# Mutations in an antibody Fv modelled against a DUF3572 family protein

The target is a DUF3572 family protein from Alphaproteobacteria.

Target sequence: MDKDRAEIISINCLSFIAADEKYLAGYLNLTGTDIYQLKKNTENPDEMPSILASVLDYLMQNETYLIEFSEVYEVDPTDIQKARRLFPGADLF

Starting Fv, numbered sequentially along each chain: VH: EVQLVESGGVLVKPGGSLKLSCAASGFTFSSYRMSWVRQTPEKRLEWVATINKKGDRTYYTDDVKGRFTVSRDNARNNLFLQMSHLRSEDTGIYYCSRVNDSNAIDFWGRGTTLTVSS VL: DIQMTQSPTSLSVSVGETVTITCRISENAFLAVAWYQQKEGKSPQLLVYAASYLADGVPSRFSGSGSGTQYSLKINSLQSEDFGNYYCQHTTPKGSTFGGGTKVEIK

Predicted starting complex, target first:
Amino acid sequence: MDKDRAEIISINCLSFIAADEKYLAGYLNLTGTDIYQLKKNTENPDEMPSILASVLDYLMQNETYLIEFSEVYEVDPTDIQKARRLFPGADLF
Amino acid sequence: EVQLVESGGVLVKPGGSLKLSCAASGFTFSSYRMSWVRQTPEKRLEWVATINKKGDRTYYTDDVKGRFTVSRDNARNNLFLQMSHLRSEDTGIYYCSRVNDSNAIDFWGRGTTLTVSS
Amino acid sequence: DIQMTQSPTSLSVSVGETVTITCRISENAFLAVAWYQQKEGKSPQLLVYAASYLADGVPSRFSGSGSGTQYSLKINSLQSEDFGNYYCQHTTPKGSTFGGGTKVEIK
């Protein structure tokens, strides 16, 4: 998978969870982050790759949300797995 | 070569109905989400509607809900906008728009002009 | 409701100058921002998507940046063909909002 393609998928995932209060709250709770810290980190280019990795992990752990994202964006769910490999921490799996 | 050619824009009285069409060519039409975007006489851009690749999910700006219906015919490479109960605020240039994976419009048609006036 | 404020509303500049156009969004856009150019009598054309990705065929003097609630389009060493109107857009698959536009004109 092309690196730019993976980043676009990941940005779409971030936008998807941020647009719904339930998804966003679940993400913040799972990652141990609050909304203030997330906002700060998404404004820092050095932190963004880790944020995008965690968003992909969140969706992959939540099959219902993964299916809804895949239907709304019309993306193959396996492309989310492929995209994850291009972000920090991929080699741990 | 990608082409999007709109047609059907005319002068219509308030309360009227009209169907806009867009003929697509030069790309695999069924592989793209499509949108209608209008430009007001004041040059503001306004998103109107989006339809998914299959045509079974549609989204509308609040101002047009209940009045406009977006549809597509993937066999014939056509996008449509059925409009009813037209108001003067609906006046503008209507663009057939191809949506990329980032929800940005990577190709705009030439536009068709709708004027709603007494 | 998402409010988008684009500034400045107009610019008067000379060829060779560097131009920055800013888009402020009432909520975090999470990089879901695009930029368009529209020349007089023409349809808009995509310049930037996902905040910083340059569309195919767009000259490298254009660049997009930003995060959170503020995004910018930069034109380095403006050329005569760059005069026109510029629009930012915040997008989701279920809706989008455009900025009010910035007219870039010759000084």

All structures and binding effects described here are computational predictions, not measurements.

## CDR-L1 and CDR-H2 contacts

The first candidate carries light-chain F30Y, in CDR-L1, where phenylalanine rests against target L14, A18, L38 and T42. Under F30Y, the interface is predicted to become stronger, and this candidate becomes the incumbent, the best design so far. Tyrosine keeps the same partners, while the salt bridge from heavy-chain D101 to target R5 disappears. The contacts do not explain the gain.

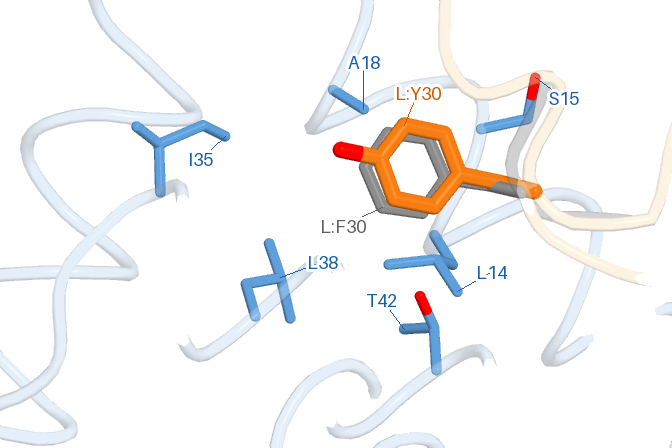
Light-chain F30Y beside target L14, A18, L38 and T42, with the old side chain gray, the new one orange and target residues blue. These views use one predicted model apiece and draw its polar contacts as dashes; the text follows the consensus of the predictions, so the two can differ.

The next candidate combines heavy-chain K53R+N103G. K53, in CDR-H2, packs against target E74 and forms backbone hydrogen bonds with it, while N103, in CDR-H3, grazes target Y73. The computed effect on binding is detrimental, and the incumbent stays. Arginine adds a salt bridge to E74, but glycine makes no steady contact and heavy-chain K54 loses its backbone hydrogen bond to E74. These losses may outweigh the added charge pair.

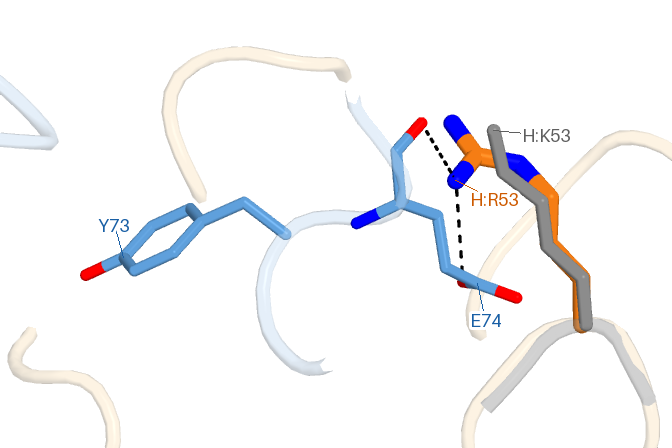
Heavy-chain K53R beside target Y73 and E74.

Light-chain Y30R replaces the ring lying against target L14, A18, L38 and T42. We would expect this variant to bind more weakly than the incumbent, so tyrosine remains. Arginine retains only L14 and A18, and its charge is probably a poor match for this largely nonpolar patch.

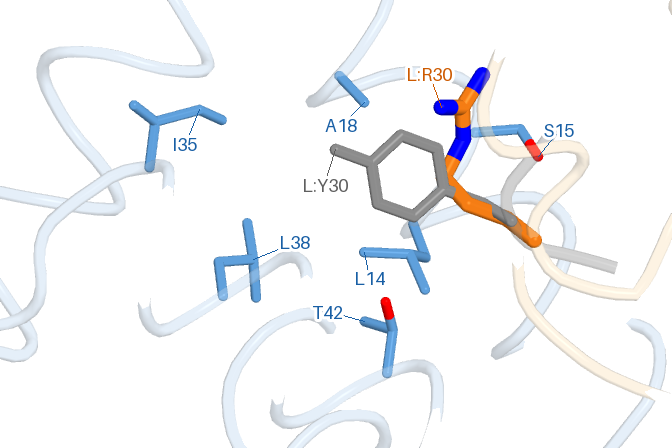
Light-chain Y30R beside target L14, A18, L38 and T42.

Light-chain A32Q lengthens a CDR-L1 residue that hardly reaches target S15. Under A32Q, the modelled interface becomes stronger, giving a new incumbent. Glutamine packs against S15 and hydrogen-bonds to target N12, suggesting that its longer, polar side chain suits this polar stretch of helix. Light-chain Y30 also trades target L38 for S15, and heavy-chain D101 regains its salt bridge to target R5.

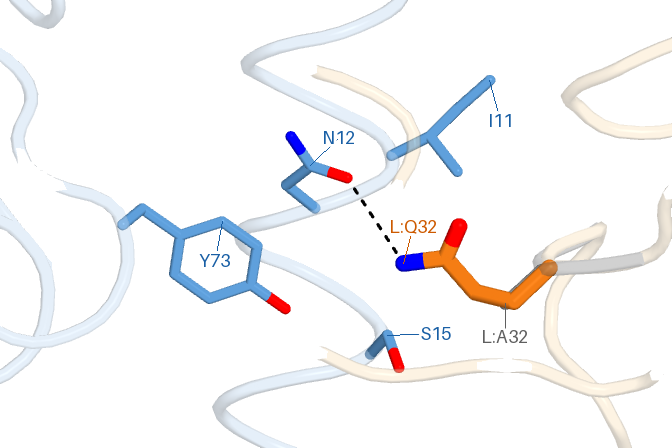
Light-chain A32Q beside target N12 and S15.

Heavy-chain R33N+N52S alters the surroundings of target loop residue E74, which R33 of CDR-H1 brushes and N52 of CDR-H2 packs against. The predicted effect is strongly detrimental, and neither mutation is kept. Both replacements make only marginal contact with E74, heavy-chain D56 now lies close to it, and heavy-chain S102 leaves target I8. Removing a positive charge while bringing acidic groups together plausibly explains much of the loss.

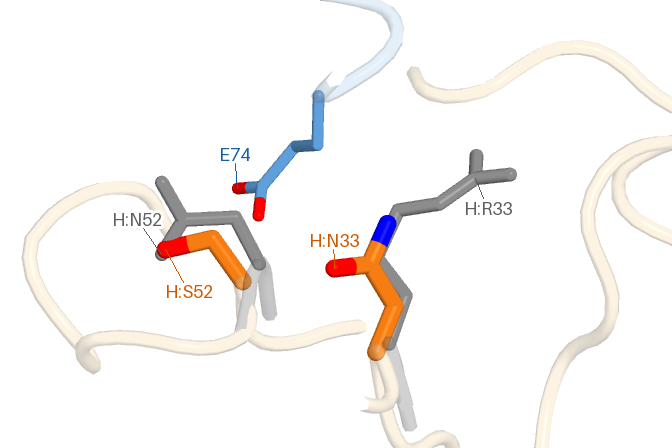
Heavy-chain R33N+N52S beside target E74.

## The hydrophobic patches reached by CDR-H3 and CDR-L1

Heavy-chain N103M+light-chain L31F changes an asparagine that skims target N12 and Y73 and a leucine that contacts target I11 and M48. Binding is expected to be stronger than the incumbent's, and both mutations are carried forward. Methionine packs against Y73, and phenylalanine adds target T42 to the leucine's partners. Heavy-chain R33 also gains a salt bridge to target E74 and a hydrogen bond to the backbone of target V72. Fuller nonpolar packing is a likely contributor, although the gain cannot be assigned to either mutation.

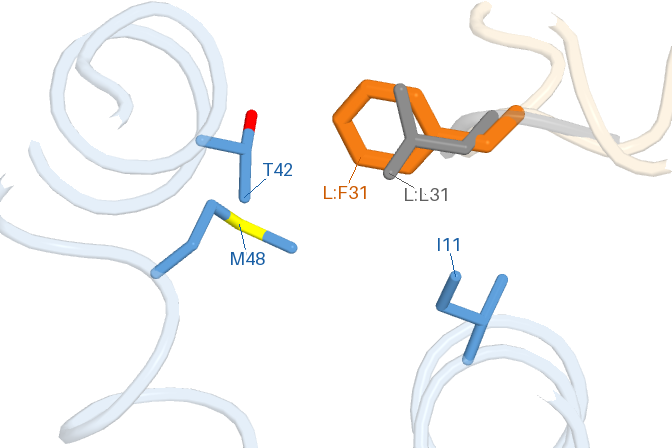
Light-chain L31F beside target I11, T42 and M48.

In heavy-chain K53N+light-chain Y30T, the outgoing lysine contacts target E74 and the outgoing tyrosine covers target L14, S15 and A18. Under this pair, the predicted interface becomes neither stronger nor weaker, leaving the incumbent in place. Asparagine preserves the packing and the backbone hydrogen bond to E74, a bond that needs no particular side chain. Threonine loses A18 but holds L14 and S15, so a ring may be dispensable here.

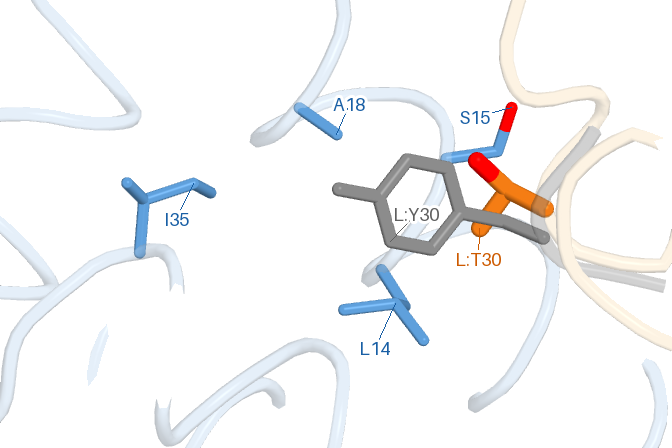
Light-chain Y30T beside target L14, S15 and A18.

Heavy-chain K53R+light-chain Q32A again replaces the lysine against target E74, and shortens a glutamine that now packs against target S15 without bonding to target N12. The computed effect is neutral, and the pair is not adopted. Arginine adds a hydrogen bond to the backbone of E74, while alanine largely withdraws from S15. The changes may offset each other, or glutamine may matter less in this background.

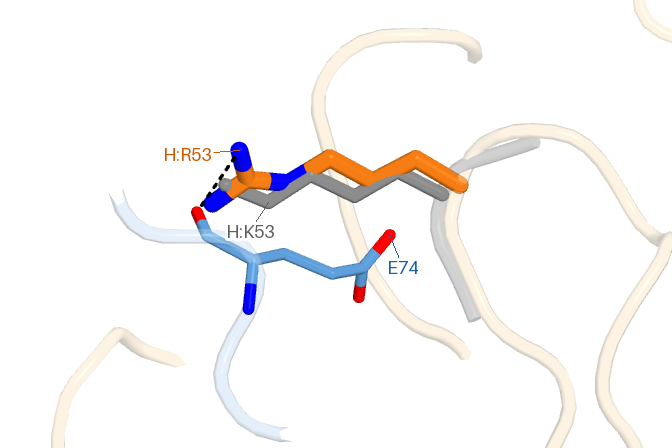
Heavy-chain K53R beside target E74.

Light-chain F31E puts an acid in place of the ring contacting target I11, T42 and M48. We would expect weaker binding than the incumbent's, and phenylalanine is retained. Glutamate only grazes these residues. A carboxylate is costly to strip of water and finds no opposite charge among them, which suggests that the site needs a hydrophobic side chain.

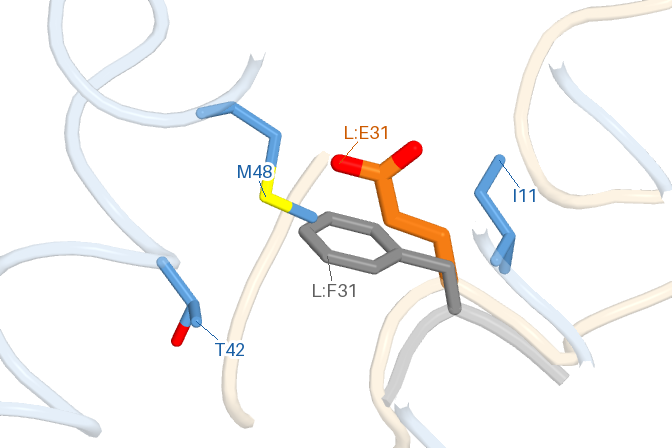
Light-chain F31E beside target I11, T42 and M48.

## The N-terminal helix and the surface around target V72

Light-chain Y53L+P93R changes both ends of the interface. Y53, in CDR-L2, lies along target D4, E7 and I8 and hydrogen-bonds to E7, while P93, in CDR-L3, sits against target V72 and Y73. Under these mutations, the interface is predicted to become much weaker, and the incumbent stands. Leucine reaches only I8. Arginine keeps V72 and gains target F16 and a salt bridge to target E68, but loses Y73, and light-chain K94 leaves V72. The new charge pair apparently cannot repay the lost packing and, perhaps, the lost rigidity of proline.

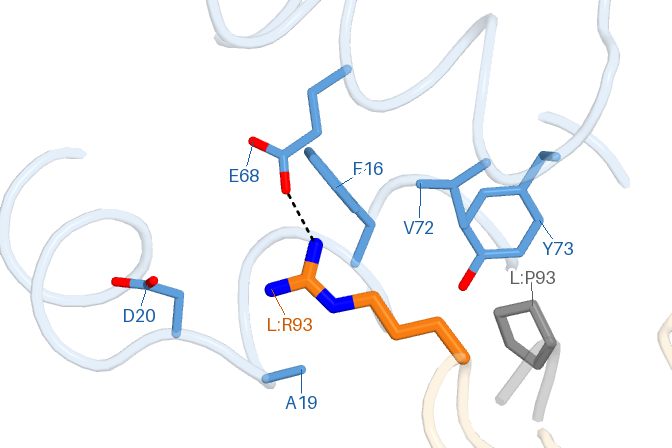
Light-chain P93R beside target F16, E68, V72 and Y73.

Heavy-chain S102G+light-chain Y30H replaces a CDR-H3 serine that contacts target I8 and the tyrosine over target L14, S15 and A18. The modelled effect is detrimental, so both are discarded. Glycine scarcely meets I8, histidine loses L14, and light-chain F31 shifts from target I11 to L14. Thinner coverage of the helix's nonpolar face may be responsible, though neither mutation is isolated.

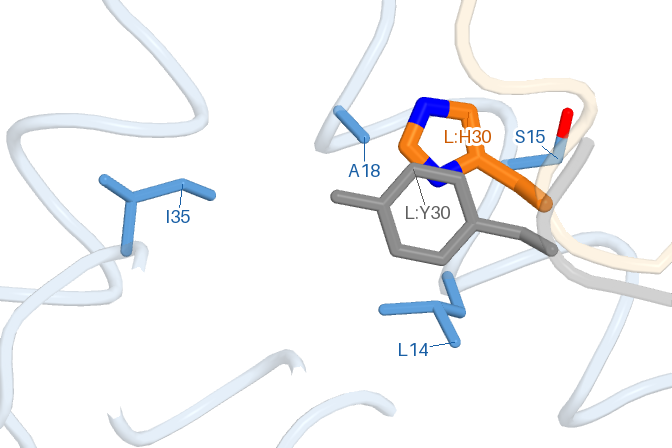
Light-chain Y30H beside target L14, S15 and A18.

Light-chain Y53F removes the hydroxyl from the residue that packs along target D4, E7 and I8 and hydrogen-bonds to E7. Expected binding is on par with the incumbent's, and tyrosine stays. Phenylalanine loses the hydrogen bond but preserves the packing, implying that the ring matters more than the hydroxyl.

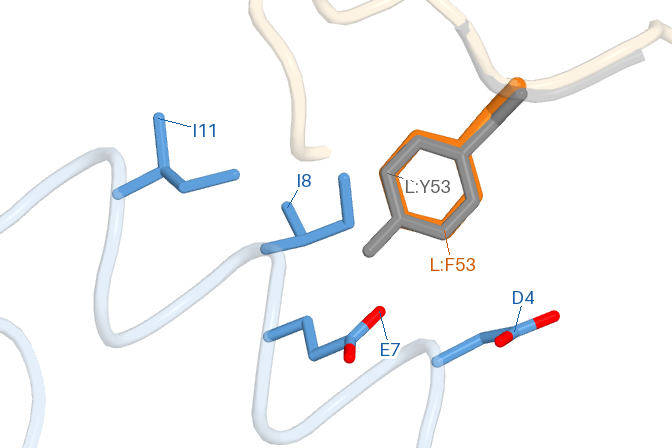
Light-chain Y53F beside target D4, E7 and I8.

Heavy-chain M103W+light-chain K94L exchanges the methionine against target Y73 and the CDR-L3 lysine against target V72. Under this pair, the computed interface becomes weaker, and the incumbent is unchanged. Tryptophan still meets Y73, but leucine has no lasting contact. Heavy-chain N52 and S102 also lose their packing against target E74 and I8, respectively. The bulky indole may displace its neighbours, or the lost V72 contact may be the main cost.

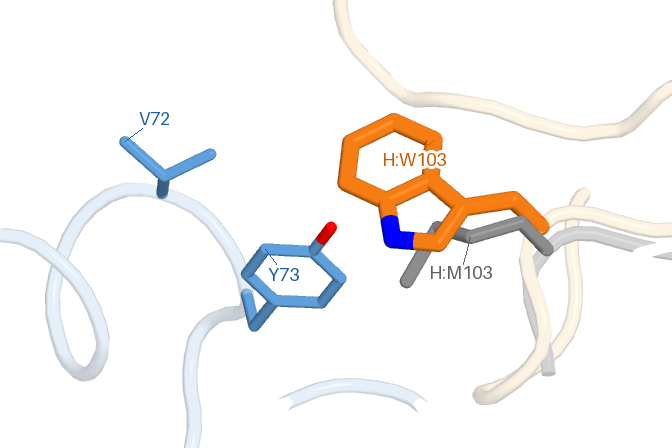
Heavy-chain M103W beside target V72 and Y73.

Heavy-chain R57V, in CDR-H2, replaces the arginine that forms a salt bridge with target E71. The predicted effect is neutral, and the mutation is not taken up. Valine makes no consistent contact, and heavy-chain S102 slips off target I8. The bridge seems to contribute little, as is common when water competes for a charge pair.

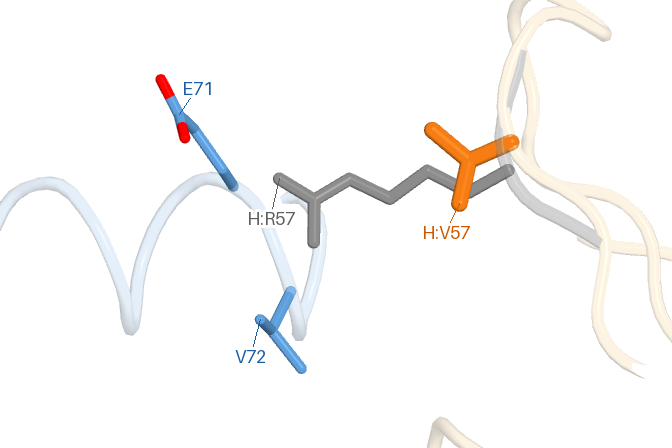
Heavy-chain R57V beside target E71 and V72.

Light-chain F31L+Y53W restores the original leucine where phenylalanine meets target I11, T42 and M48, and enlarges the ring along target D4, E7 and I8. We would expect this variant to bind less tightly than the incumbent, which is kept. Leucine loses T42. Tryptophan still hydrogen-bonds to E7 but trades I8 for target K3. Either loss of packing could account for the result.

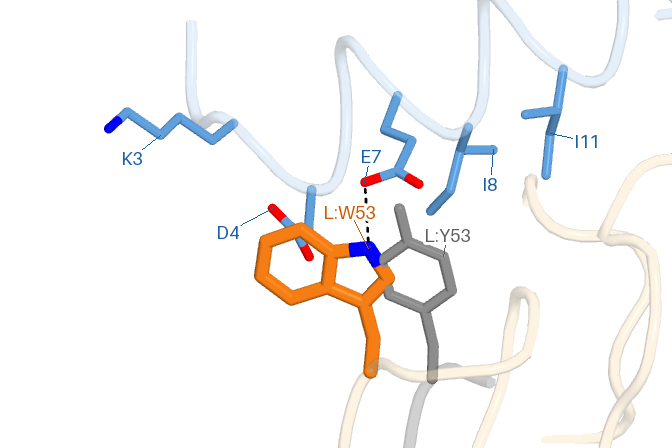
Light-chain Y53W beside target K3, D4, E7 and I8.

Light-chain Y49W+Y53R changes a framework tyrosine that rests on target I8, together with the tyrosine spanning target D4, E7 and I8. Under these mutations, the interface is predicted to become weaker, and neither is retained. Tryptophan keeps I8, while arginine forms salt bridges with D4 and E7 but gives up I8, as does heavy-chain S102. Covering this isoleucine may be worth more than pairing with the nearby acids.

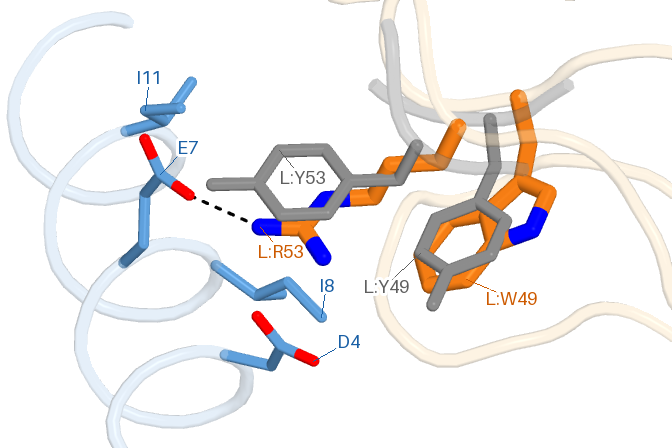
Light-chain Y49W+Y53R beside target D4, E7 and I8.

## What the target wants from a binder

The best design overall is the sixth candidate, carrying light-chain F30Y+L31F+A32Q and heavy-chain N103M. Its interface is modelled with confidence, and its predicted binding is far stronger than that of the starting Fv.

Final sequence: VH: EVQLVESGGVLVKPGGSLKLSCAASGFTFSSYRMSWVRQTPEKRLEWVATINKKGDRTYYTDDVKGRFTVSRDNARNNLFLQMSHLRSEDTGIYYCSRVNDSMAIDFWGRGTTLTVSS VL: DIQMTQSPTSLSVSVGETVTITCRISENAYFQVAWYQQKEGKSPQLLVYAASYLADGVPSRFSGSGSGTQYSLKINSLQSEDFGNYYCQHTTPKGSTFGGGTKVEIK

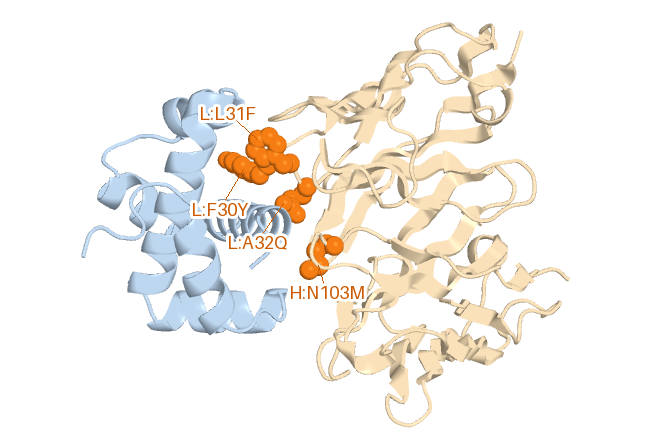
The final complex, with the target pale blue, the binder pale orange and side chains that differ from the start shown as orange spheres.

Along the target's N-terminal helix, the predictions favor close packing by uncharged residues. Light-chain position 31 does best with phenylalanine against target I11, T42 and M48. Position 30 favors tyrosine over target L14, S15 and A18, though threonine is tolerated in a paired change. Position 32 benefits from glutamine near target S15, perhaps depending on its neighbours. Light-chain position 53 accepts tyrosine or phenylalanine spanning target D4, E7 and I8, with light-chain Y49 and heavy-chain S102 also covering I8.

Around target V72, Y73 and E74, the predictions favor methionine at heavy-chain 103 and keeping light-chain P93 and K94 and heavy-chain R33 and N52, although all of this evidence comes from paired mutations. Heavy-chain positions 53 and 57 appear more permissive.

The predictions disfavor arginine at light-chain 30, glutamate at light-chain 31, glycine at heavy-chain 102 or 103, and combined loss of the positive charge and packing beside target E74. They also argue against trading packing for salt bridges, since every candidate whose mutated residue forms a new one is computed to bind more weakly than its incumbent.